The chemical problem at this site is how to cover a greasy surface with charges around its edge. The target is an inositol monophosphatase 2-like protein from Schizophora flies, and it presents β-strands rich in nonpolar side chains, bordered by more polar loops and short helices.

Target sequence: MTYNYTEKELKTYYDVALEQVNKCGQIFMEGYRKSKLDAKVKDAYWDFVTVYDVQIEQTLCQSLKAAFPESIFIGEEETSSTKNKMKLTDAPTWILDPIDGTTNFMHKLPFSAISLALTINKQLVMGVVYNPAANELYSAWKANGAYLNGQRIHVSGARKVCNTK

Starting binder: SEEEKEKQLEKLEKRYDELEEEAKEIIKQIEEVMDEFAEAAPDDLAEAKKYIRRFLGLLMELMVTVQQMQATFAQMVMVAN

The binder lays two helices across this surface. Each design mutates the template, meaning the best binder so far, and is compared with it. All structures and outcomes here are computed predictions, and none has been checked at the bench.

## Design 1: R53H and V66I

Due to R53H and V66I, the predicted interaction is essentially undisturbed. On helix 2, R53 forms a salt bridge with target D97 and leans on I99, whereas histidine only grazes D97. I66 rests on target Y138 as valine does. The salt bridge looks dispensable, and the template stays.

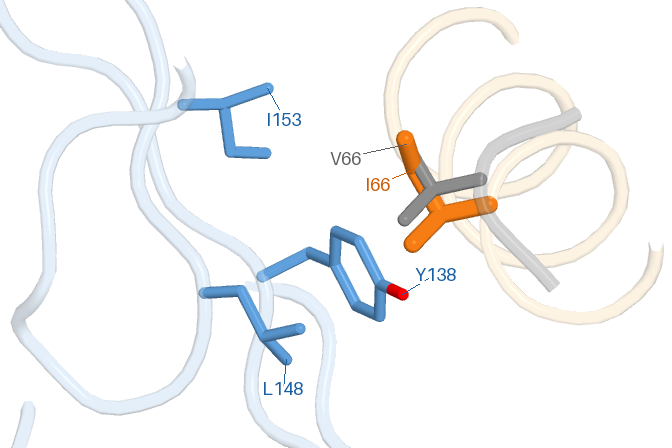
V66I beside target Y138, L148 and I153, with the old side chain gray, the new one orange and target residues blue. Dashes in these pictures mark polar contacts in a single prediction; the text follows the consensus of the predictions, so the two can differ.

## Design 2: R53A and L62F

According to the structural model, R53A with L62F decreases binding. A53 has no lasting contact, and F62 trades target I153 for Y138. Binder I52 also slips off target L124. Since histidine is tolerated at 53, the bulky ring at 62 is a reasonable suspect, though neither mutation is isolated.

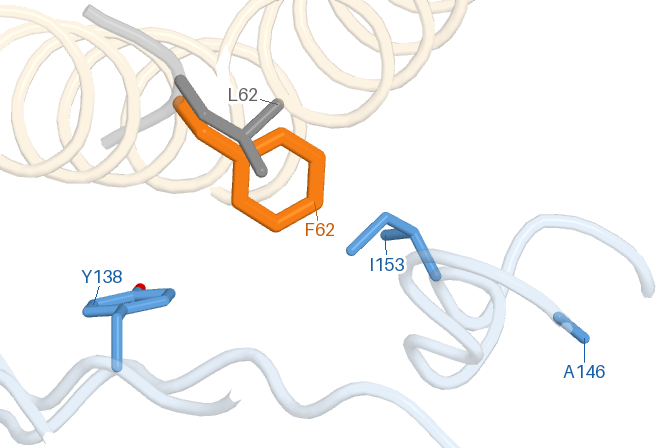
L62F with target Y138, A146 and I153.

## Design 3: L56K and M60Y

With L56K and M60Y, the binder is expected to bind less tightly. L56 sits against target S115 and A117; lysine adds a salt bridge to D97 and a hydrogen bond to S115. Y60 gives up methionine's packing on target F105 and V129. The new polar bonds may not repay the cost of burying a charge and losing that packing.

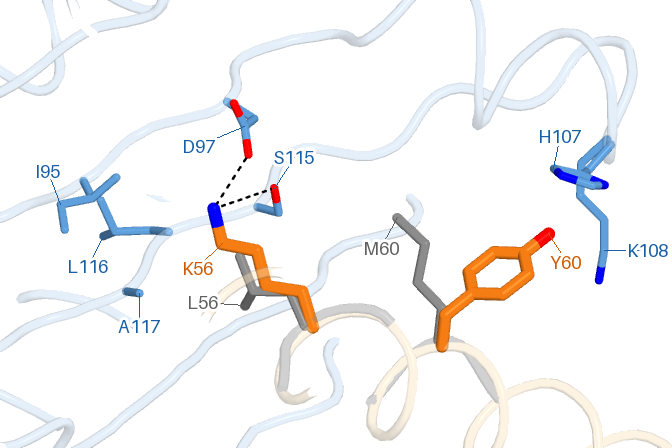
L56K and M60Y near target D97, H107, S115, L116 and A117.

## Design 4: R53Q and F55Q

Here's what R53Q and F55Q do in the model: they keep affinity roughly unchanged. Q53 loses the salt bridge to target D97. F55 covers target L124, M126, G127 and A140, while glutamine keeps only L124. Binder I52 and L56 pick up nearby strand contacts, which may compensate. The pair is not kept.

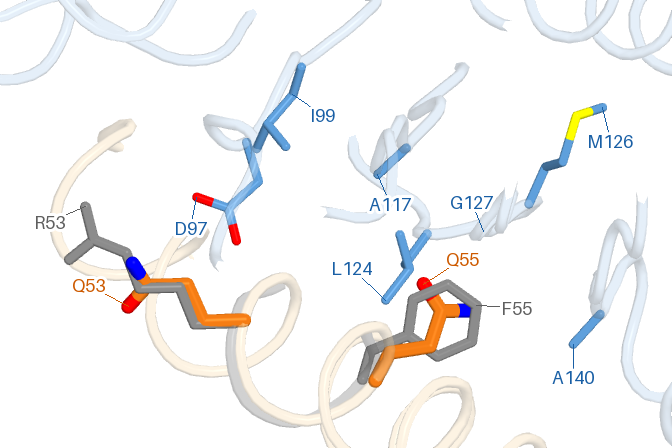
F55Q and R53Q with target D97, L124, M126, G127 and A140.

## Design 5: I52P and L62V

For I52P with L62V, the predicted verdict is strongly destabilizing for binding. P52 still touches target I95 and L124, and V62 shifts from I153 to Y138, so these contacts hardly explain so large a drop. Proline lacks the amide hydrogen a helix needs and probably distorts helix 2.

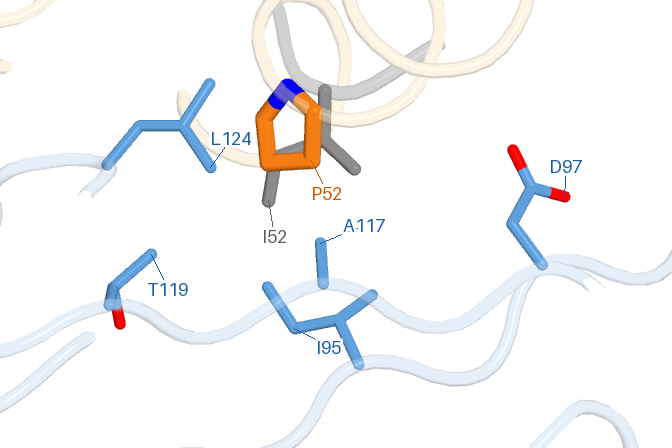
I52P among target I95, A117 and L124.

## Design 6: E20A and L45I

Due to E20A and L45I, the modelled interaction is reinforced. Near the start of helix 2, I45 keeps leucine's packing on target I74 and M86 and its backbone hydrogen bond with M86, and adds L88.

On helix 1, A20 gives up glutamate's hydrogen bond to the target S156 backbone. Binder Y16 and D17 leave target R159, and together with E13 they settle against G157 and A158. Either the fuller hydrophobic fit or this reseating could be responsible. Both mutations enter the template.

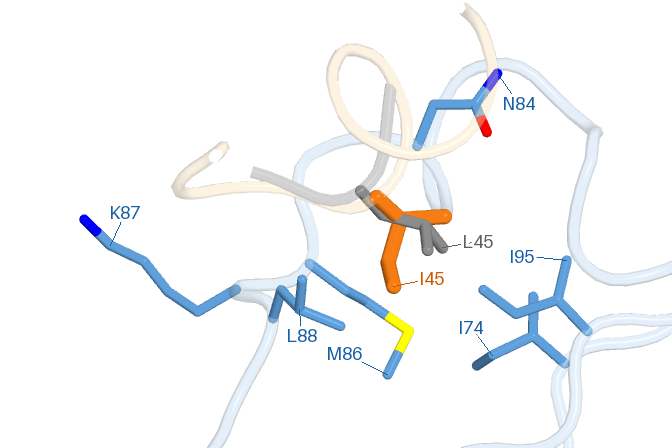
L45I with target I74, M86 and L88.

## Design 7: A38G and V66Y

According to the structural model, A38G with V66Y leaves binding about the same. A38 has no stable contact, and glycine merely brushes target K122 and Q123. Y66 extends from target Y138 to L148 and I153. There is apparently room for a ring, but the pair brings no net gain and is dropped.

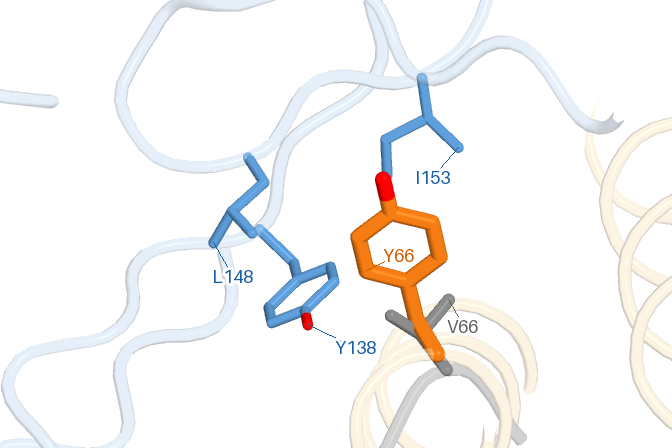
V66Y against target Y138, L148 and I153.

## Design 8: E31M and I45W

With E31M and I45W, the binder is expected to bind about as tightly. M31 exchanges a hydrogen bond to the target A143 backbone for contact with G145. W45 keeps isoleucine's partners and also reaches target T93, I95 and T119, while binder F37 loses T119 and K49 loses I95. Tryptophan may mostly be taking over surface its neighbors already cover. The template stays.

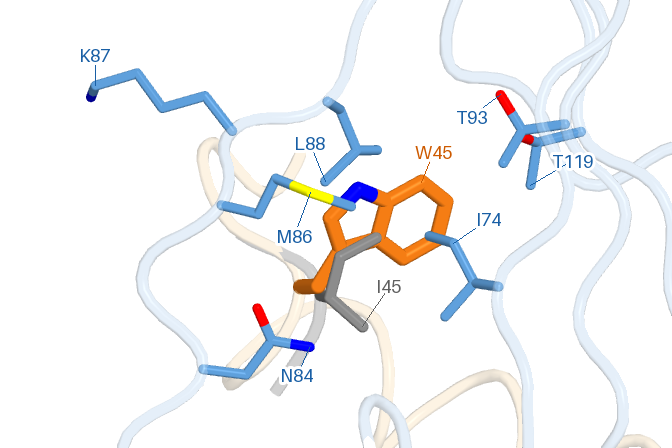
I45W among target I74, M86, L88, T93 and T119.

## Design 9: K24R and A46G

Here's what K24R and A46G are predicted to do: they leave affinity about where it is. R24 keeps lysine's packing on target V155 and adds a hydrogen bond to its backbone. G46 loses packing on target N84 but retains their backbone hydrogen bond, which needs no side chain. Neither is carried forward.

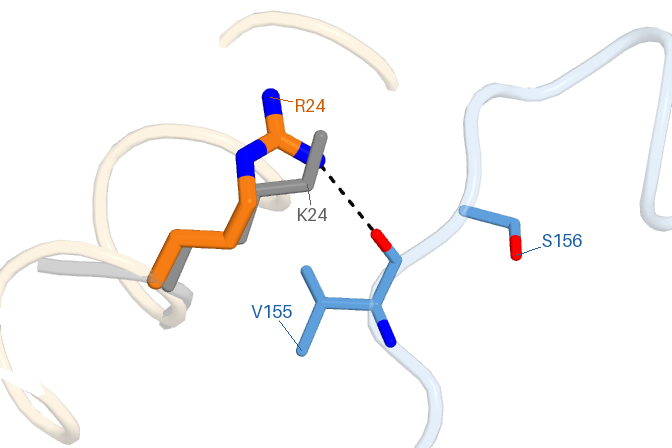
K24R beside target V155 and S156.

## Design 10: F37A and I45E

F37A with I45E is computed to be severely destabilizing for binding. On helix 1, F37 fills a patch formed by target L88, T119, K122, Q123 and L124, all of which alanine abandons. E45 touches only target M86 and loses the backbone hydrogen bond. Removing a ring and adding a charge likely undoes the hydrophobic cluster at this end.

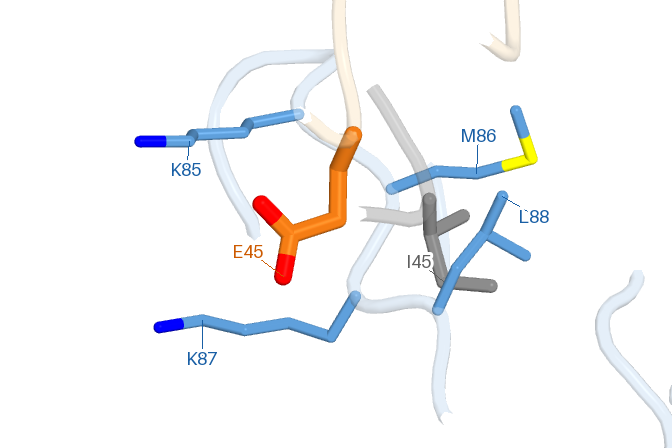
I45E near target M86, K87 and L88, with the old binder laid onto the new pose.

## Design 11: D44R and A48L

Due to D44R and A48L, the predicted interaction is badly undermined. D44, in the loop between the helices, skims target residues 84 to 88; arginine only brushes M86. L48 packs on target L88 and I95, well beyond alanine's reach, while binder K49 loses I95. Arginine near target K85 and K87 may be repelled, or leucine may crowd the interface.

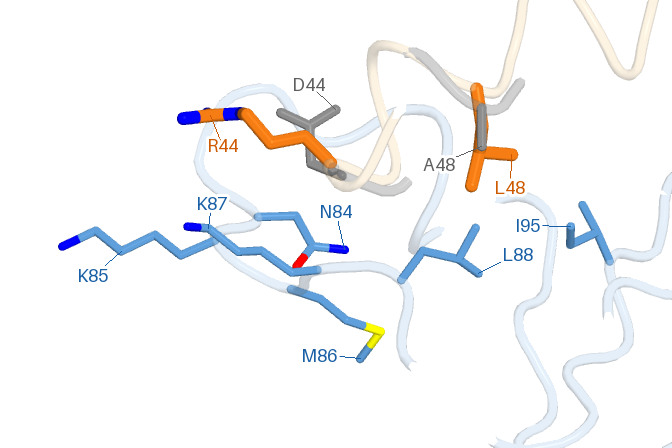
D44R and A48L with target K85, M86, K87, L88 and I95.

## Design 12: I27W and Q70Y

According to the structural model, I27W with Q70Y decreases binding. W27 leaves target A146 for A140, and binder E13 and Y16 lose their hold around target G157 and A158. Y70 makes no lasting contact, where glutamine lightly touches target E136 and L148. The large indole plausibly displaces helix 1.

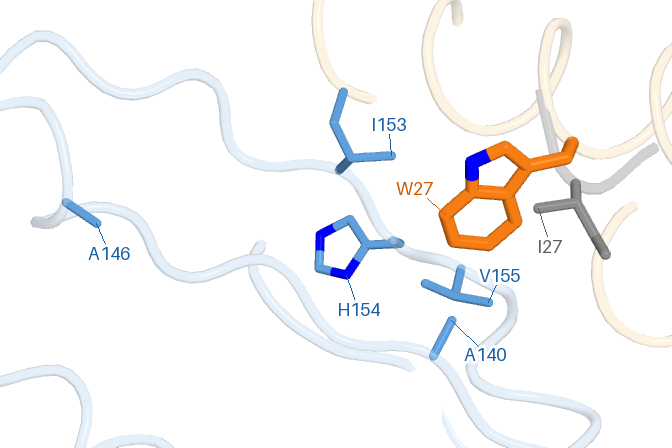
I27W near target A140, A146, I153 and V155.

## Design 13: A20E and D44E

With A20E and D44E, the binder is expected to bind less tightly. E20 regains its hydrogen bond to target S156, and E44 forms a salt bridge with target K87. However, the contacts of binder E13, Y16 and D17 with target G157 and A158 that arrived in design 6 disappear. This suggests that a small residue at 20 lets helix 1 seat better, although D44E may contribute.

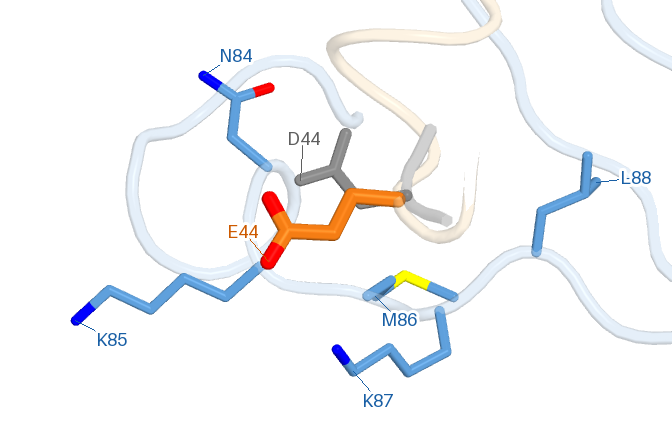
D44E beside target K85, M86 and K87.

## Design 14: R53K and E61N

Here's what R53K and E61N do to predicted affinity: very little. Lysine preserves the salt bridge with target D97, as you would expect from another long cation, and neither glutamate nor asparagine at 61 holds a contact. The template is unchanged.

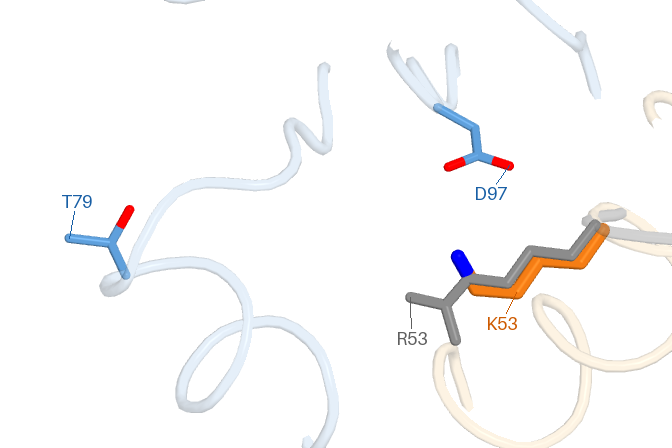
R53K with target T79 and D97.

## Design 15: R53Q and L59V

The computed verdict on R53Q with L59V is destabilizing for binding. Q53 again loses the salt bridge to target D97. L59 lies across target G127, V129, Y138 and S139, and the shorter valine keeps only V129 and Y138. Because R53Q is tolerated in design 4, the lost reach at 59 is the likelier cause.

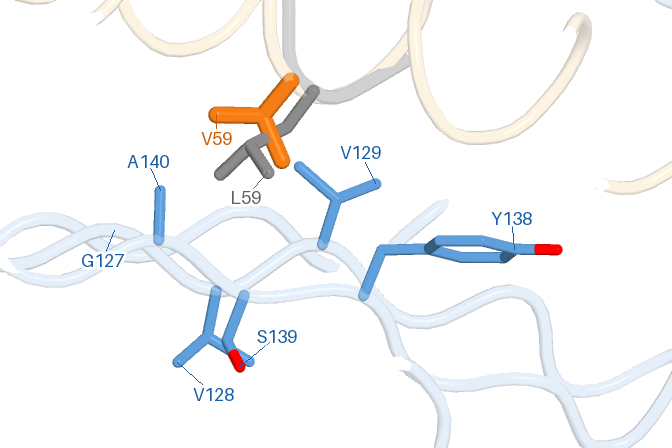
L59V over target G127, V129, Y138 and S139.

## Design 16: L59A and V64L

Due to L59A and V64L, the modelled interaction is sharply undermined. A59 retains only target Y138, and L64 turns valine's packing on target L109 into glancing contact. The deeper truncation at 59 accompanies a larger loss than in design 15, consistent with a growing cavity, though V64L may add to it.

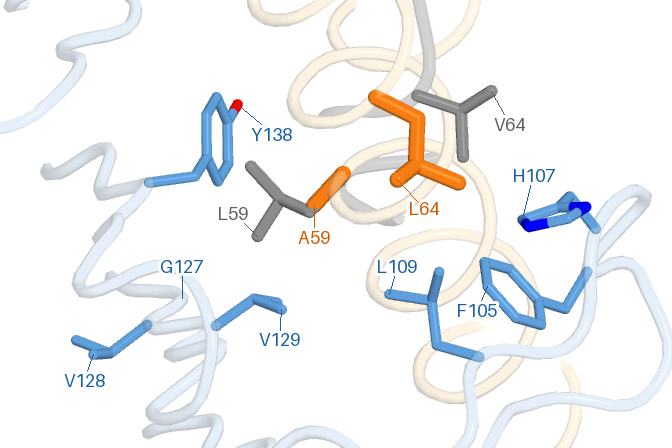
L59A and V64L with target L109, G127, V129 and Y138.

## Design 17: M34G and L56E

According to the structural model, M34G with L56E greatly decreases binding. Glycine removes methionine's packing on target L124 and K142 and may loosen helix 1. E56 loses target L116 and A117 and brings a negative charge close to D97. Both charges tried at 56 come with predicted losses, so it probably suits a nonpolar residue, though each has a partner mutation.

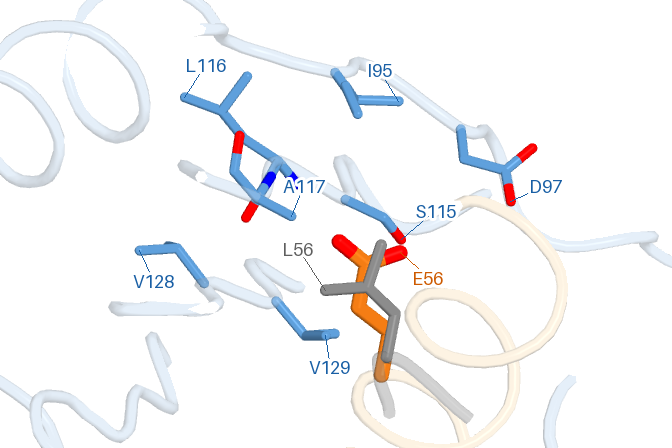
L56E near target D97, S115, A117 and V129.

## Design 18: I30F and Q70R

With I30F and Q70R, the binder is expected to bind more tightly. I30 scarcely reaches target A140, whereas phenylalanine packs on A140 and A146, whose small side chains leave room for a ring. R70 turns a faint contact with target E136 into a salt bridge. Both look like sensible matches, and their contributions cannot be separated. Both are kept.

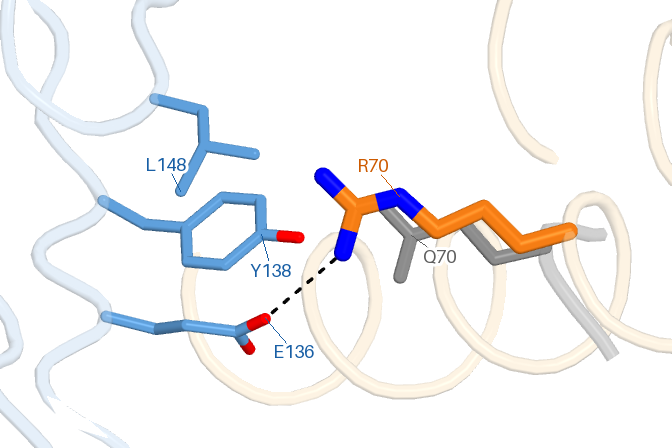
Q70R with target E136, Y138 and L148.

## What the target wants

The best design overall is design 18, which carries E20A, I30F, L45I and Q70R and is predicted to bind better than the starting binder.

Final binder: SEEEKEKQLEKLEKRYDELAEEAKEIIKQFEEVMDEFAEAAPDDIAEAKKYIRRFLGLLMELMVTVQQMRATFAQMVMVAN

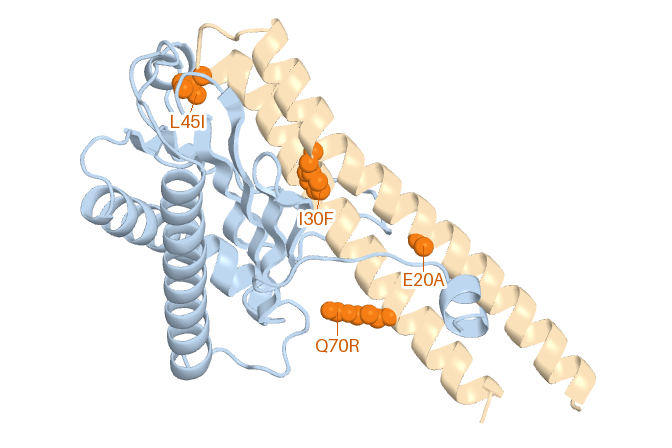
The final complex, with the target pale blue, the binder pale orange and side chains that differ from the start as orange spheres.

The predictions favor a continuous hydrophobic face, with the caveat that every inference comes from paired mutations. Binder M34, F37, I45 and I52 cover the region around target M86, L88, I95 and L124. Position 45 accepts isoleucine or tryptophan, each keeping the backbone bond to target M86. Binder L56 and L59 cover the central strands, where leucine's length and lack of charge appear to matter, and leucine also looks preferable at 62.

Around that core, the models favor a small residue at binder 20, a ring at 30 over target A140 and A146, and arginine at 70 facing target E136. Binder positions 53, 55 and 66 appear more forgiving.

The predictions argue against charges at 45 or 56, truncation at 34, 37 or 59, proline within helix 2, tryptophan at 27, and the D44R and A48L combination. An added salt bridge or hydrogen bond is not expected to help if the design loses packing elsewhere.